Designing a minibinder against an archaeal CopG family ribbon-helix-helix protein

Target sequence: MAIISVSLPQETLEELDKTVLIGGYKSRSDALRYSINLISKDLEKTETADNKITGVLVLMHEEKHEHAFSKARHDFEELIKTSIHNQLGGGKCLELFILEGEAKKVSELMKACRKSGRAQYLKLITT

Starting binder: NKNEKFEAELKKGGRRIRIYRNLKGYSPRARKAAQRELERYAEFVKRNADEKDIEIFPAKVMKRAEKTAKKILKALKEIEKEEKKQ

The predicted pose of the binder on its target:
């Protein structure tokens, strides 16, 4: 068993504690363990797929950080069949990318979106 | 070229929808089905644009966006499957 220290924004810590309470987890560590397992399985699904993925990537970010995602949109242009960009007001943007392509390329796009640390929400929906 | 842009003007604030469609390799029928779902999505956003709560409006749009995405994927797969049987 390893003991580690992490630095979290206050908002994130509050969400963790709310998640522990509402979700019925035994502790912060228990909730984190479950969360890591969930994320790891999602990554494995896209990293090990030999086939073509058809799905939607949902991305939310602050409007002022738009530049952090422009290169990803360009570099993966052929993967993106439709993109929807919503300026929601209040400084937030919601983007949806309808994707079709190799699982490896989809994984690379998701890594590119995470790279800046500016994605407030990032979820791949597959069928 | 093959990308199509569709903008929807909202009633208030800096709210805007921009849609780029690059359905290369899909039939005109499949592209039209996707367009119809995107137009319904845009109308939903316009109808809800008066919502001023900074948390409620994004949550509504997020939920509808995921629903719209699933509908588009289902329609694209079904139409392409049908056309390949021809």
């Amino acid at each position: 068993m390893a003991i580690i220290s992490v630095s979290l924004p206050q908002e994130t810590l509050e969400e963790l504690d709310k998640t522990v309470l509402i979700g019925g987890y035994k502790s912060r560590s228990d909730a984190l363990r479950y969360s890591i397992n969930l994320i790891s399985k999602d990554l494995e699904k896209t990293e090990t797929a030999d086939n073509k993925i058809t799905g939607v990537l949902v991305l939310m970010h602050e409007e002022k950080h738009e530049h952090a995602f422009s290169k990803a949109r360009h570099d993966f242009e052929e993967l993106i069949k439709t993109s929807i960009h919503n300026q929601l007001g209040g400084g937030k943007c919601l983007e949806l990318f309808i994707l079709e392509g190799e699982a490896k390329k989809v994984s690379e796009l998701m890594k590119a979106c995470r790279k800046s640390g500016r994605a407030q929400y990032l979820k791949l929906i597959t069928t | 070229n093959k990308n199509e842009k569709f903008e929807a003007e909202l009633k208030k604030g800096g709210r805007r929808i921009r849609i780029y469609r690059n359905l290369k390799g899909y039939s005109p029928r499949a592209r039209k089905a996707a367009q119809r779902e995107l137009e319904r999505y845009a109308e939903f956003v316009k109808r809800n644009a008066d919502e001023k709560d900074i948390e409620i409006f994004p949550a509504k749009v997020m939920k509808r966006a995921e629903k719209t995405a699933k509908k588009i994927l289902k329609a694209l797969k079904e139409i392409e499957k049908e056309e390949k049987k021809q």

All structures and outcomes here come from computational prediction, and none has been confirmed by experiment.

What happens in the first trial, with binder mutations Arg16→Tyr and Tyr41→Leu? Strand residue Arg16 pairs its backbone with target Gln87, while Tyr41, in the first helix, touches target Ile84 and hydrogen-bonds to Asn86. Predicted binding is weaker. Tyr16 adds a hydrogen bond to target His85, but Leu41 has no hydroxyl and loses Asn86, a possible cause of the decline.

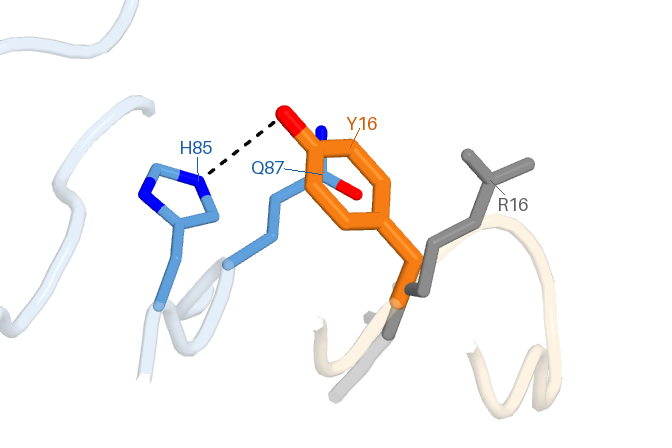
Arg16→Tyr near target His85 and Gln87, with the old side chain gray, the new one orange and target residues blue. In every panel, a dashed line is a polar contact in that particular model; the text goes by what most predictions agree on, which may be fewer bonds.

How do Arg16→Asn, Ile19→Leu, Val61→Tyr and Ala65→Tyr fare? Arg16 and Ile19 meet target Gln87 and Ile84; in the second helix, Val61 touches target Leu88 and Leu94, and Ala65 touches Leu96. The calculation disfavors the set and finds no reliable binding arrangement. The tyrosines may crowd those leucines.

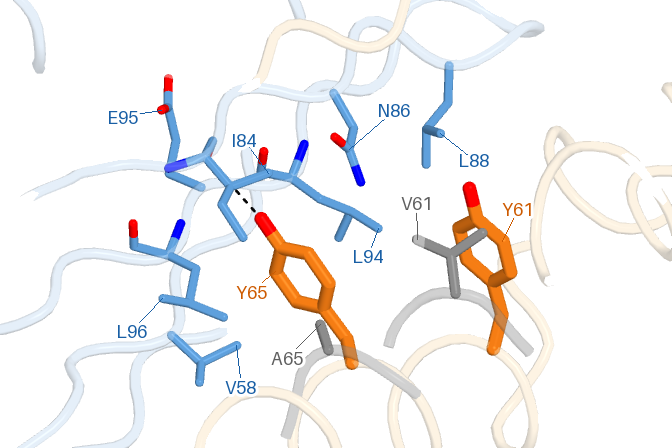
Ala65→Tyr and Val61→Tyr near target Leu88, Leu94 and Leu96.

What about Arg18→Val and Lys77→Leu? Arg18 pairs its backbone with target His85, and Lys77, in the second helix, grazes target Thr127. The pair is predicted to be neutral, so the starting binder remains the working design. Val18 keeps the pairing, which needs no particular side chain, and Leu77 meets target Thr54 and Thr127 without evident benefit.

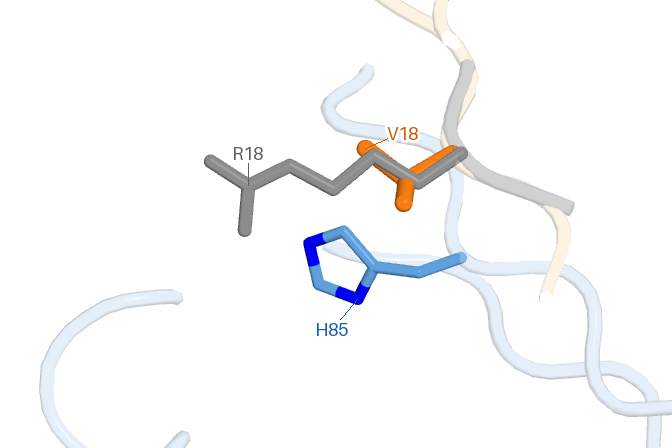
Arg18→Val beside target His85.

What follows from Ile17→Ser, Tyr20→Ser, Lys24→Tyr and Met62→Trp? Ile17 skims target Ile84 through Asn86, Tyr20 pairs with target Ser83, and loop residue Lys24 brushes target Lys81. Met62, in the second helix, rests on target Val58, Met60, Leu94 and Tyr121. Predicted binding is far weaker, with no dependable placement. Rigid tryptophan may not fit where flexible methionine does.

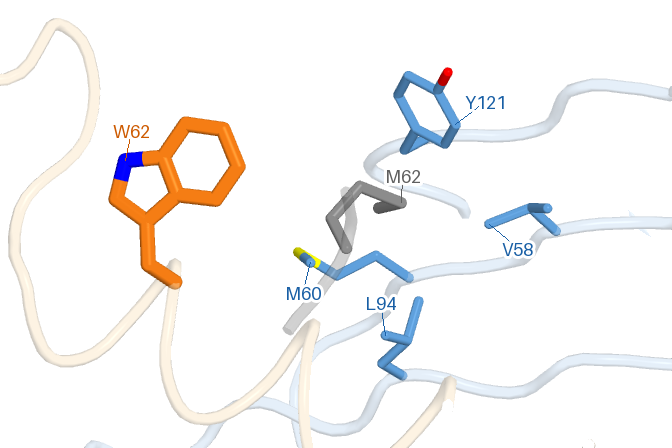
Met62→Trp overlaid on the earlier pose, with target Val58, Met60, Leu94 and Tyr121.

How does the calculation treat Arg18→Asn, Asn22→Tyr, Val45→Tyr and Met62→Phe? Arg18 and Asn22 pair with target His85 and Lys81, first-helix Val45 grazes target Asn86, and Met62 occupies its hydrophobic patch. It strongly disfavors them, leaving the complex uncertain. A ring at 62 is again suspect, though any of the mutations could be responsible.

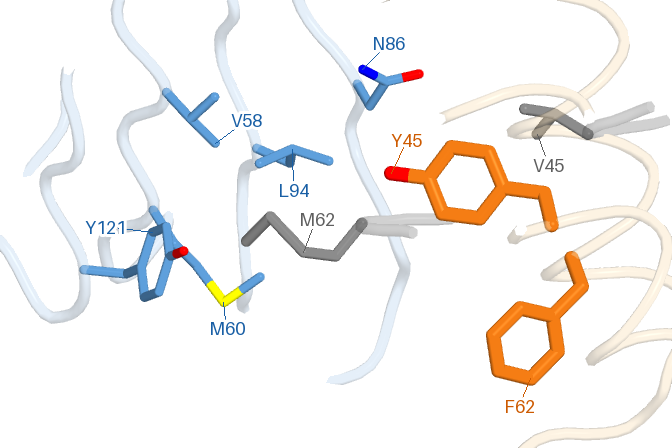
Met62→Phe and Val45→Tyr overlaid on the earlier pose, near target Met60, Asn86 and Leu94.

What is the effect of Gly14→Ala, Arg15→Gln, Phe57→Tyr and Glu66→Tyr? Loop residue Gly14 skims target Gln87 and Gly89, and Arg15 and Phe57 contact target Leu88. Glu66, in the second helix, hydrogen-bonds to target Tyr121 and forms a salt bridge with Lys123. The set is predicted to be highly damaging. No trustworthy arrangement emerges, perhaps because the polar bonds of Arg15 and Glu66 are disturbed together.

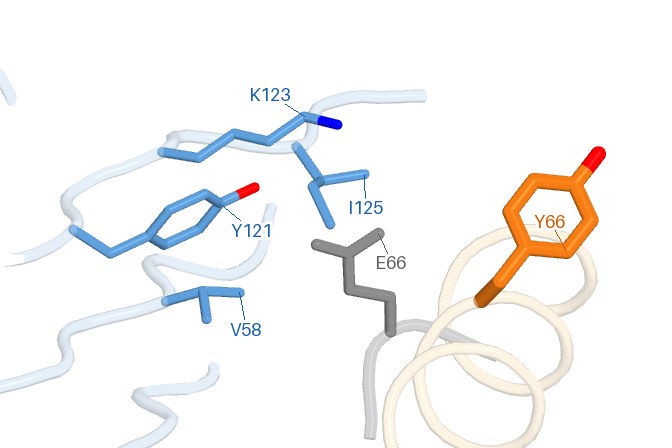
Glu66→Tyr overlaid on the earlier pose, near target Tyr121, Lys123 and Ile125.

And Tyr20→Phe with Ala65→Pro? Tyr20 pairs with target Ser83, and Ala65 sits against target Leu96. Predicted binding drops sharply, and the binder has no clear position. Proline lacks the amide hydrogen a helix needs, making it the likelier culprit.

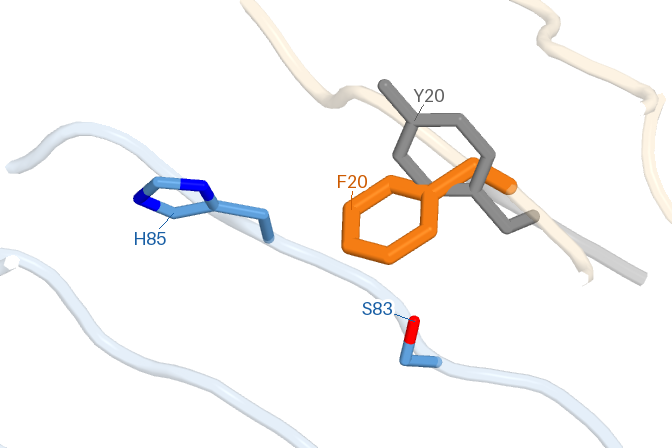
Tyr20→Phe near target Ser83 and His85.

What comes of Arg18→His, Leu23→Val, Tyr26→Pro and Met62→His? Arg18 pairs with target His85, loop residues Leu23 and Tyr26 touch target Lys81 and Glu100 respectively, and Met62 lies on its patch. These are predicted to be strongly deleterious, with no convincing complex. Proline cannot reproduce the tyrosine's hydrogen bond to Glu100, and polar histidine probably suits the patch poorly.

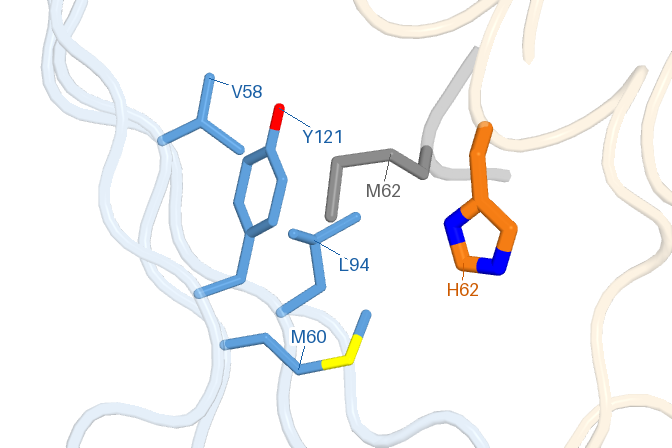
Met62→His overlaid on the earlier pose, with target Val58, Met60, Leu94 and Tyr121.

How do Ile17→Leu and Glu80→Arg compare? Ile17 only skims the target strand, and Glu80, late in the second helix, has no consistent partner. The pair is predicted to be advantageous, and both enter the working design. Leu17 stays peripheral, while Arg80 forms a salt bridge with target Glu100. Replacing a like charge with an opposite one plausibly explains the gain.

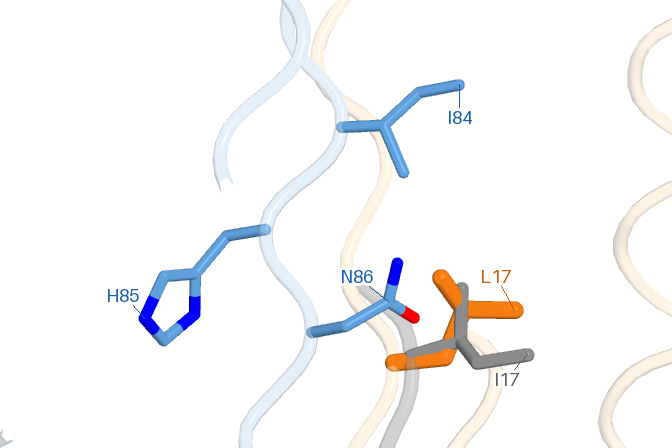
Ile17→Leu near target Ile84, His85 and Asn86.

What do Leu17→Gly, Arg18→Ala, Leu23→Ile and Glu66→Leu do? Leu17 skims the target strand, Arg18 pairs with target His85, Leu23 brushes target Lys81 and Thr82, and Glu66 bonds to target Tyr121 and Lys123. Predicted binding weakens. Ile23 meets target Thr82 and Leu66 meets Val58, but the glutamate's bonds vanish, as does backbone pairing at binder positions 16, 18 and 20. Glycine and alanine may loosen the strand.

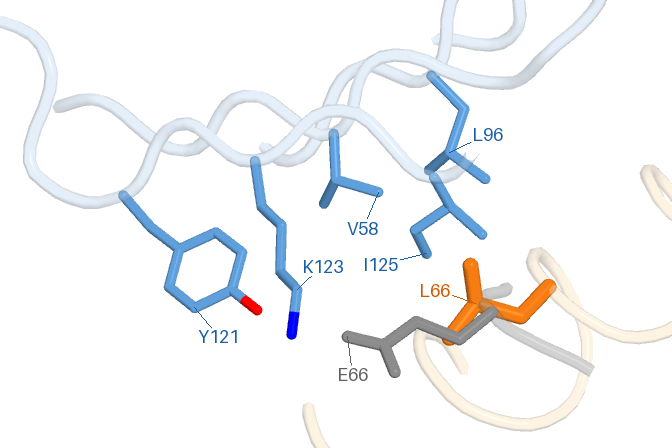
Glu66→Leu near target Val58, Tyr121 and Lys123.

What about Leu38→Tyr and Leu73→Tyr? First-helix Leu38 touches target Ile84, and second-helix Leu73 covers target Thr54, Gly55, Val56, Ile125 and Thr127. The calculation heavily disfavors the pair. Tyr38 and Tyr73 hydrogen-bond to target Thr82 and Thr126 respectively, but Tyr73 leaves Gly55, Val56 and Ile125, and binder Glu66 loses its salt bridge. Close aliphatic fit seems to matter more than added hydrogen bonds.

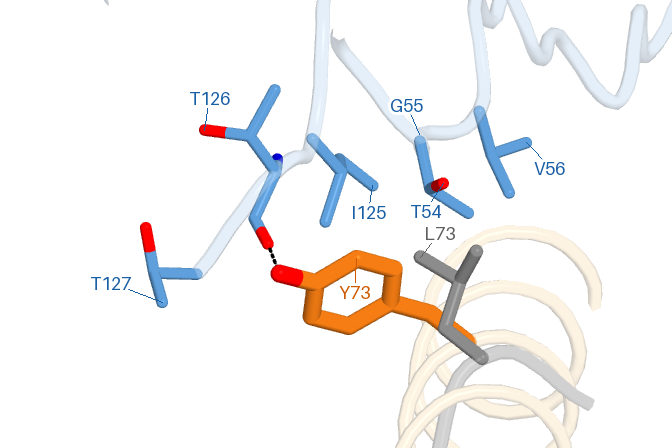
Leu73→Tyr near target Thr54, Val56, Thr126 and Thr127.

How do Arg15→Trp, Arg18→Trp, Phe57→Trp and Glu66→Val fare? Arg15 hydrogen-bonds to the backbone of target Leu88, which Phe57 also touches; Arg18 pairs with target His85, and Glu66 bonds to target Tyr121 and Lys123. The set is predicted to be deleterious. Trp15 and Trp18 lie against the target strand, but Trp57 loses steady contact and Val66 keeps only target Ile125. The lost polar bonds at 15 and 66 may outweigh the new packing.

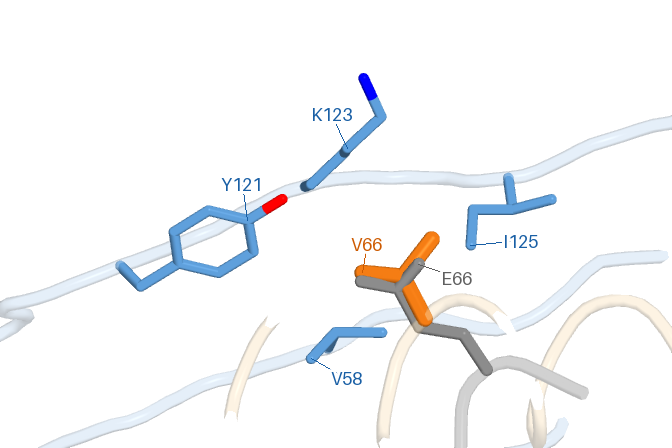
Glu66→Val near target Tyr121, Lys123 and Ile125.

What results from Arg15→Tyr and Tyr20→Asn? The old residues bond to the backbone of target Leu88 and Ser83 respectively. Predicted binding is much weaker. Asn20 keeps its pairing and adds a bond to target Thr82, but Tyr15 trades its hydrogen bond for packing alone, and binder Asn22 unpairs from target Lys81. The strand may be less secure at both ends.

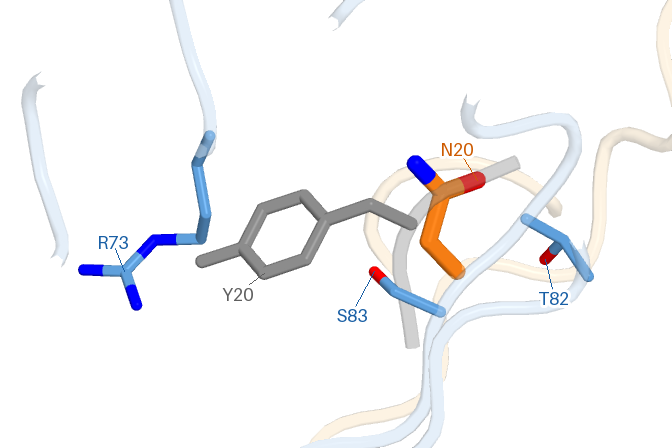
Tyr20→Asn near target Arg73, Thr82 and Ser83.

And Tyr41→Ile with Ala69→Val? Tyr41 hydrogen-bonds to target Asn86, and second-helix Ala69 sits on target Val56. The pair is predicted to be severely damaging, with no reliable docking. Isoleucine cannot make that bond, and branched valine may hold the helix off the target.

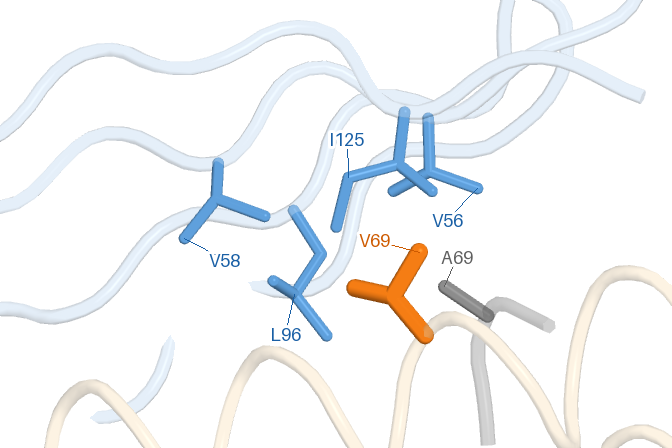
Ala69→Val near target Val56, Val58, Leu96 and Ile125.

What do Tyr20→Gln and Arg21→Met bring? In the binder strand, Tyr20 pairs with target Ser83 and Arg21 touches target Thr82. They are predicted to be tolerated, without a gain, and are not kept. Both contacts persist, suggesting that neither the ring nor the charge is essential.

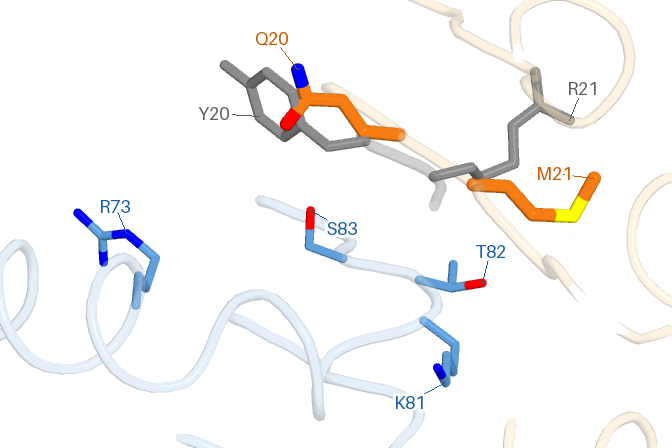
Tyr20→Gln and Arg21→Met near target Thr82 and Ser83.

What of Tyr20→Arg, Arg21→Glu, Ala69→Tyr and Arg80→Ile? The old residues meet target Ser83, Thr82, Val56 and Glu100, in that order. The calculation strongly disfavors the set and cannot place the binder with confidence. Bulk at 69 and removal of the salt bridge at 80 are both plausible causes.

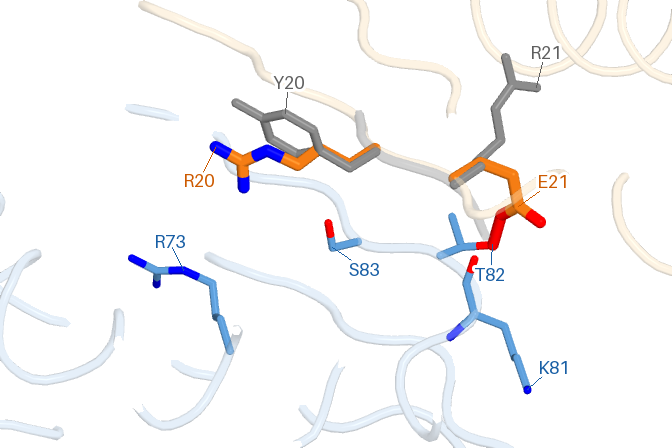
Tyr20→Arg and Arg21→Glu near target Arg73, Lys81, Thr82 and Ser83.

How do Tyr26→Trp, Leu38→Val, Val61→Leu and Lys70→Glu compare? The old residues touch target Lys81, Ile84, Leu88 and Ile125, in that order. Predicted binding is stronger, and all join the working design. Trp26 spans target Lys81, Ile98 and Glu100, hydrogen-bonding to the glutamate. Val38 keeps Ile84, while Leu61 and Glu70 make only light contact. The broad indole ring is the likeliest contributor, though it is not tested alone.

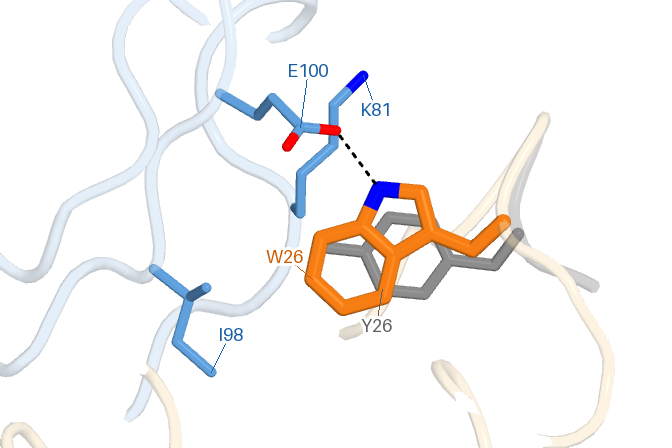
Tyr26→Trp with target Lys81, Ile98 and Glu100.

What follows from Gly14→Asp, Arg21→Gln, Pro58→Ile and Leu73→Ile? Gly14 grazes target Gln87 and Gly89, Arg21 brushes target Lys81 and Thr82, second-helix Pro58 touches target Leu88, and Leu73 covers the patch around target Val56. The set is predicted to be beneficial and is carried forward. Gln21 hydrogen-bonds to target Thr82, Ile58 reaches target Met60 and Lys92, Ile73 keeps the same partners, and Asp14 stays peripheral. Binder Ile54, Leu61 and Thr68 also gain packing, so a better-seated helix may offset the loss of Glu66's salt bridge.

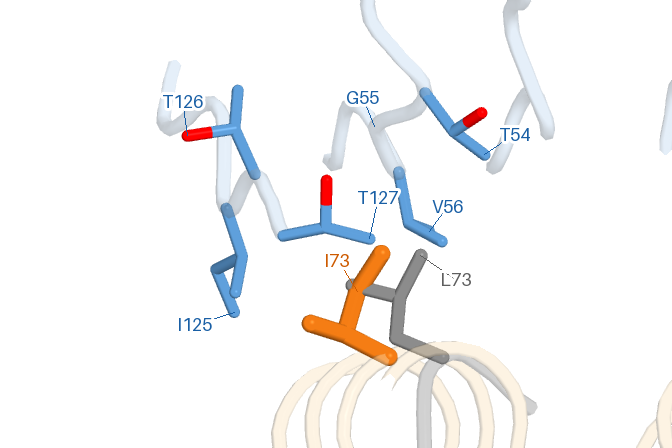
Leu73→Ile near target Thr54, Gly55, Val56 and Ile125 through Thr127.

This is the best design overall, with predicted binding far stronger than at the start: NKNEKFEAELKKGDRRLRIYQNLKGWSPRARKAAQREVERYAEFVKRNADEKDIEIFIAKLMKRAEKTAEKIIKALKEIRKEEKKQ

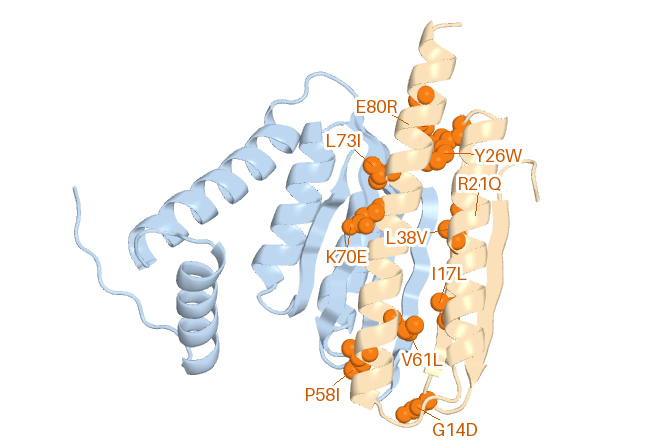
The final complex, with the target pale blue, the binder pale orange and side chains changed from the start as orange spheres.

The predictions favor a binder strand, residues 15 to 22, paired along target Lys81 through Leu88. Side chains at 18 and 20 have some latitude, while Arg15 and Gln21 supply hydrogen bonds. Beside the strand, they favor an aliphatic residue at binder 38 against target Ile84 and tyrosine at 41 for target Asn86. Target Glu100 is well matched by binder Trp26 and Arg80.

Along the second helix, the favored residues are phenylalanine at 57 for target Leu88, aliphatics at 58, 61 and 73, flexible methionine at 62, small alanines at 65 and 69 against target Leu96 and Val56, and glutamate at 66 for target Tyr121. The predictions argue against new rings at these helix positions, proline in mid-helix, glycine within the strand, and giving up the polar bonds at 15, 41 and 66. Because mutations always come in groups, each preference remains an inference.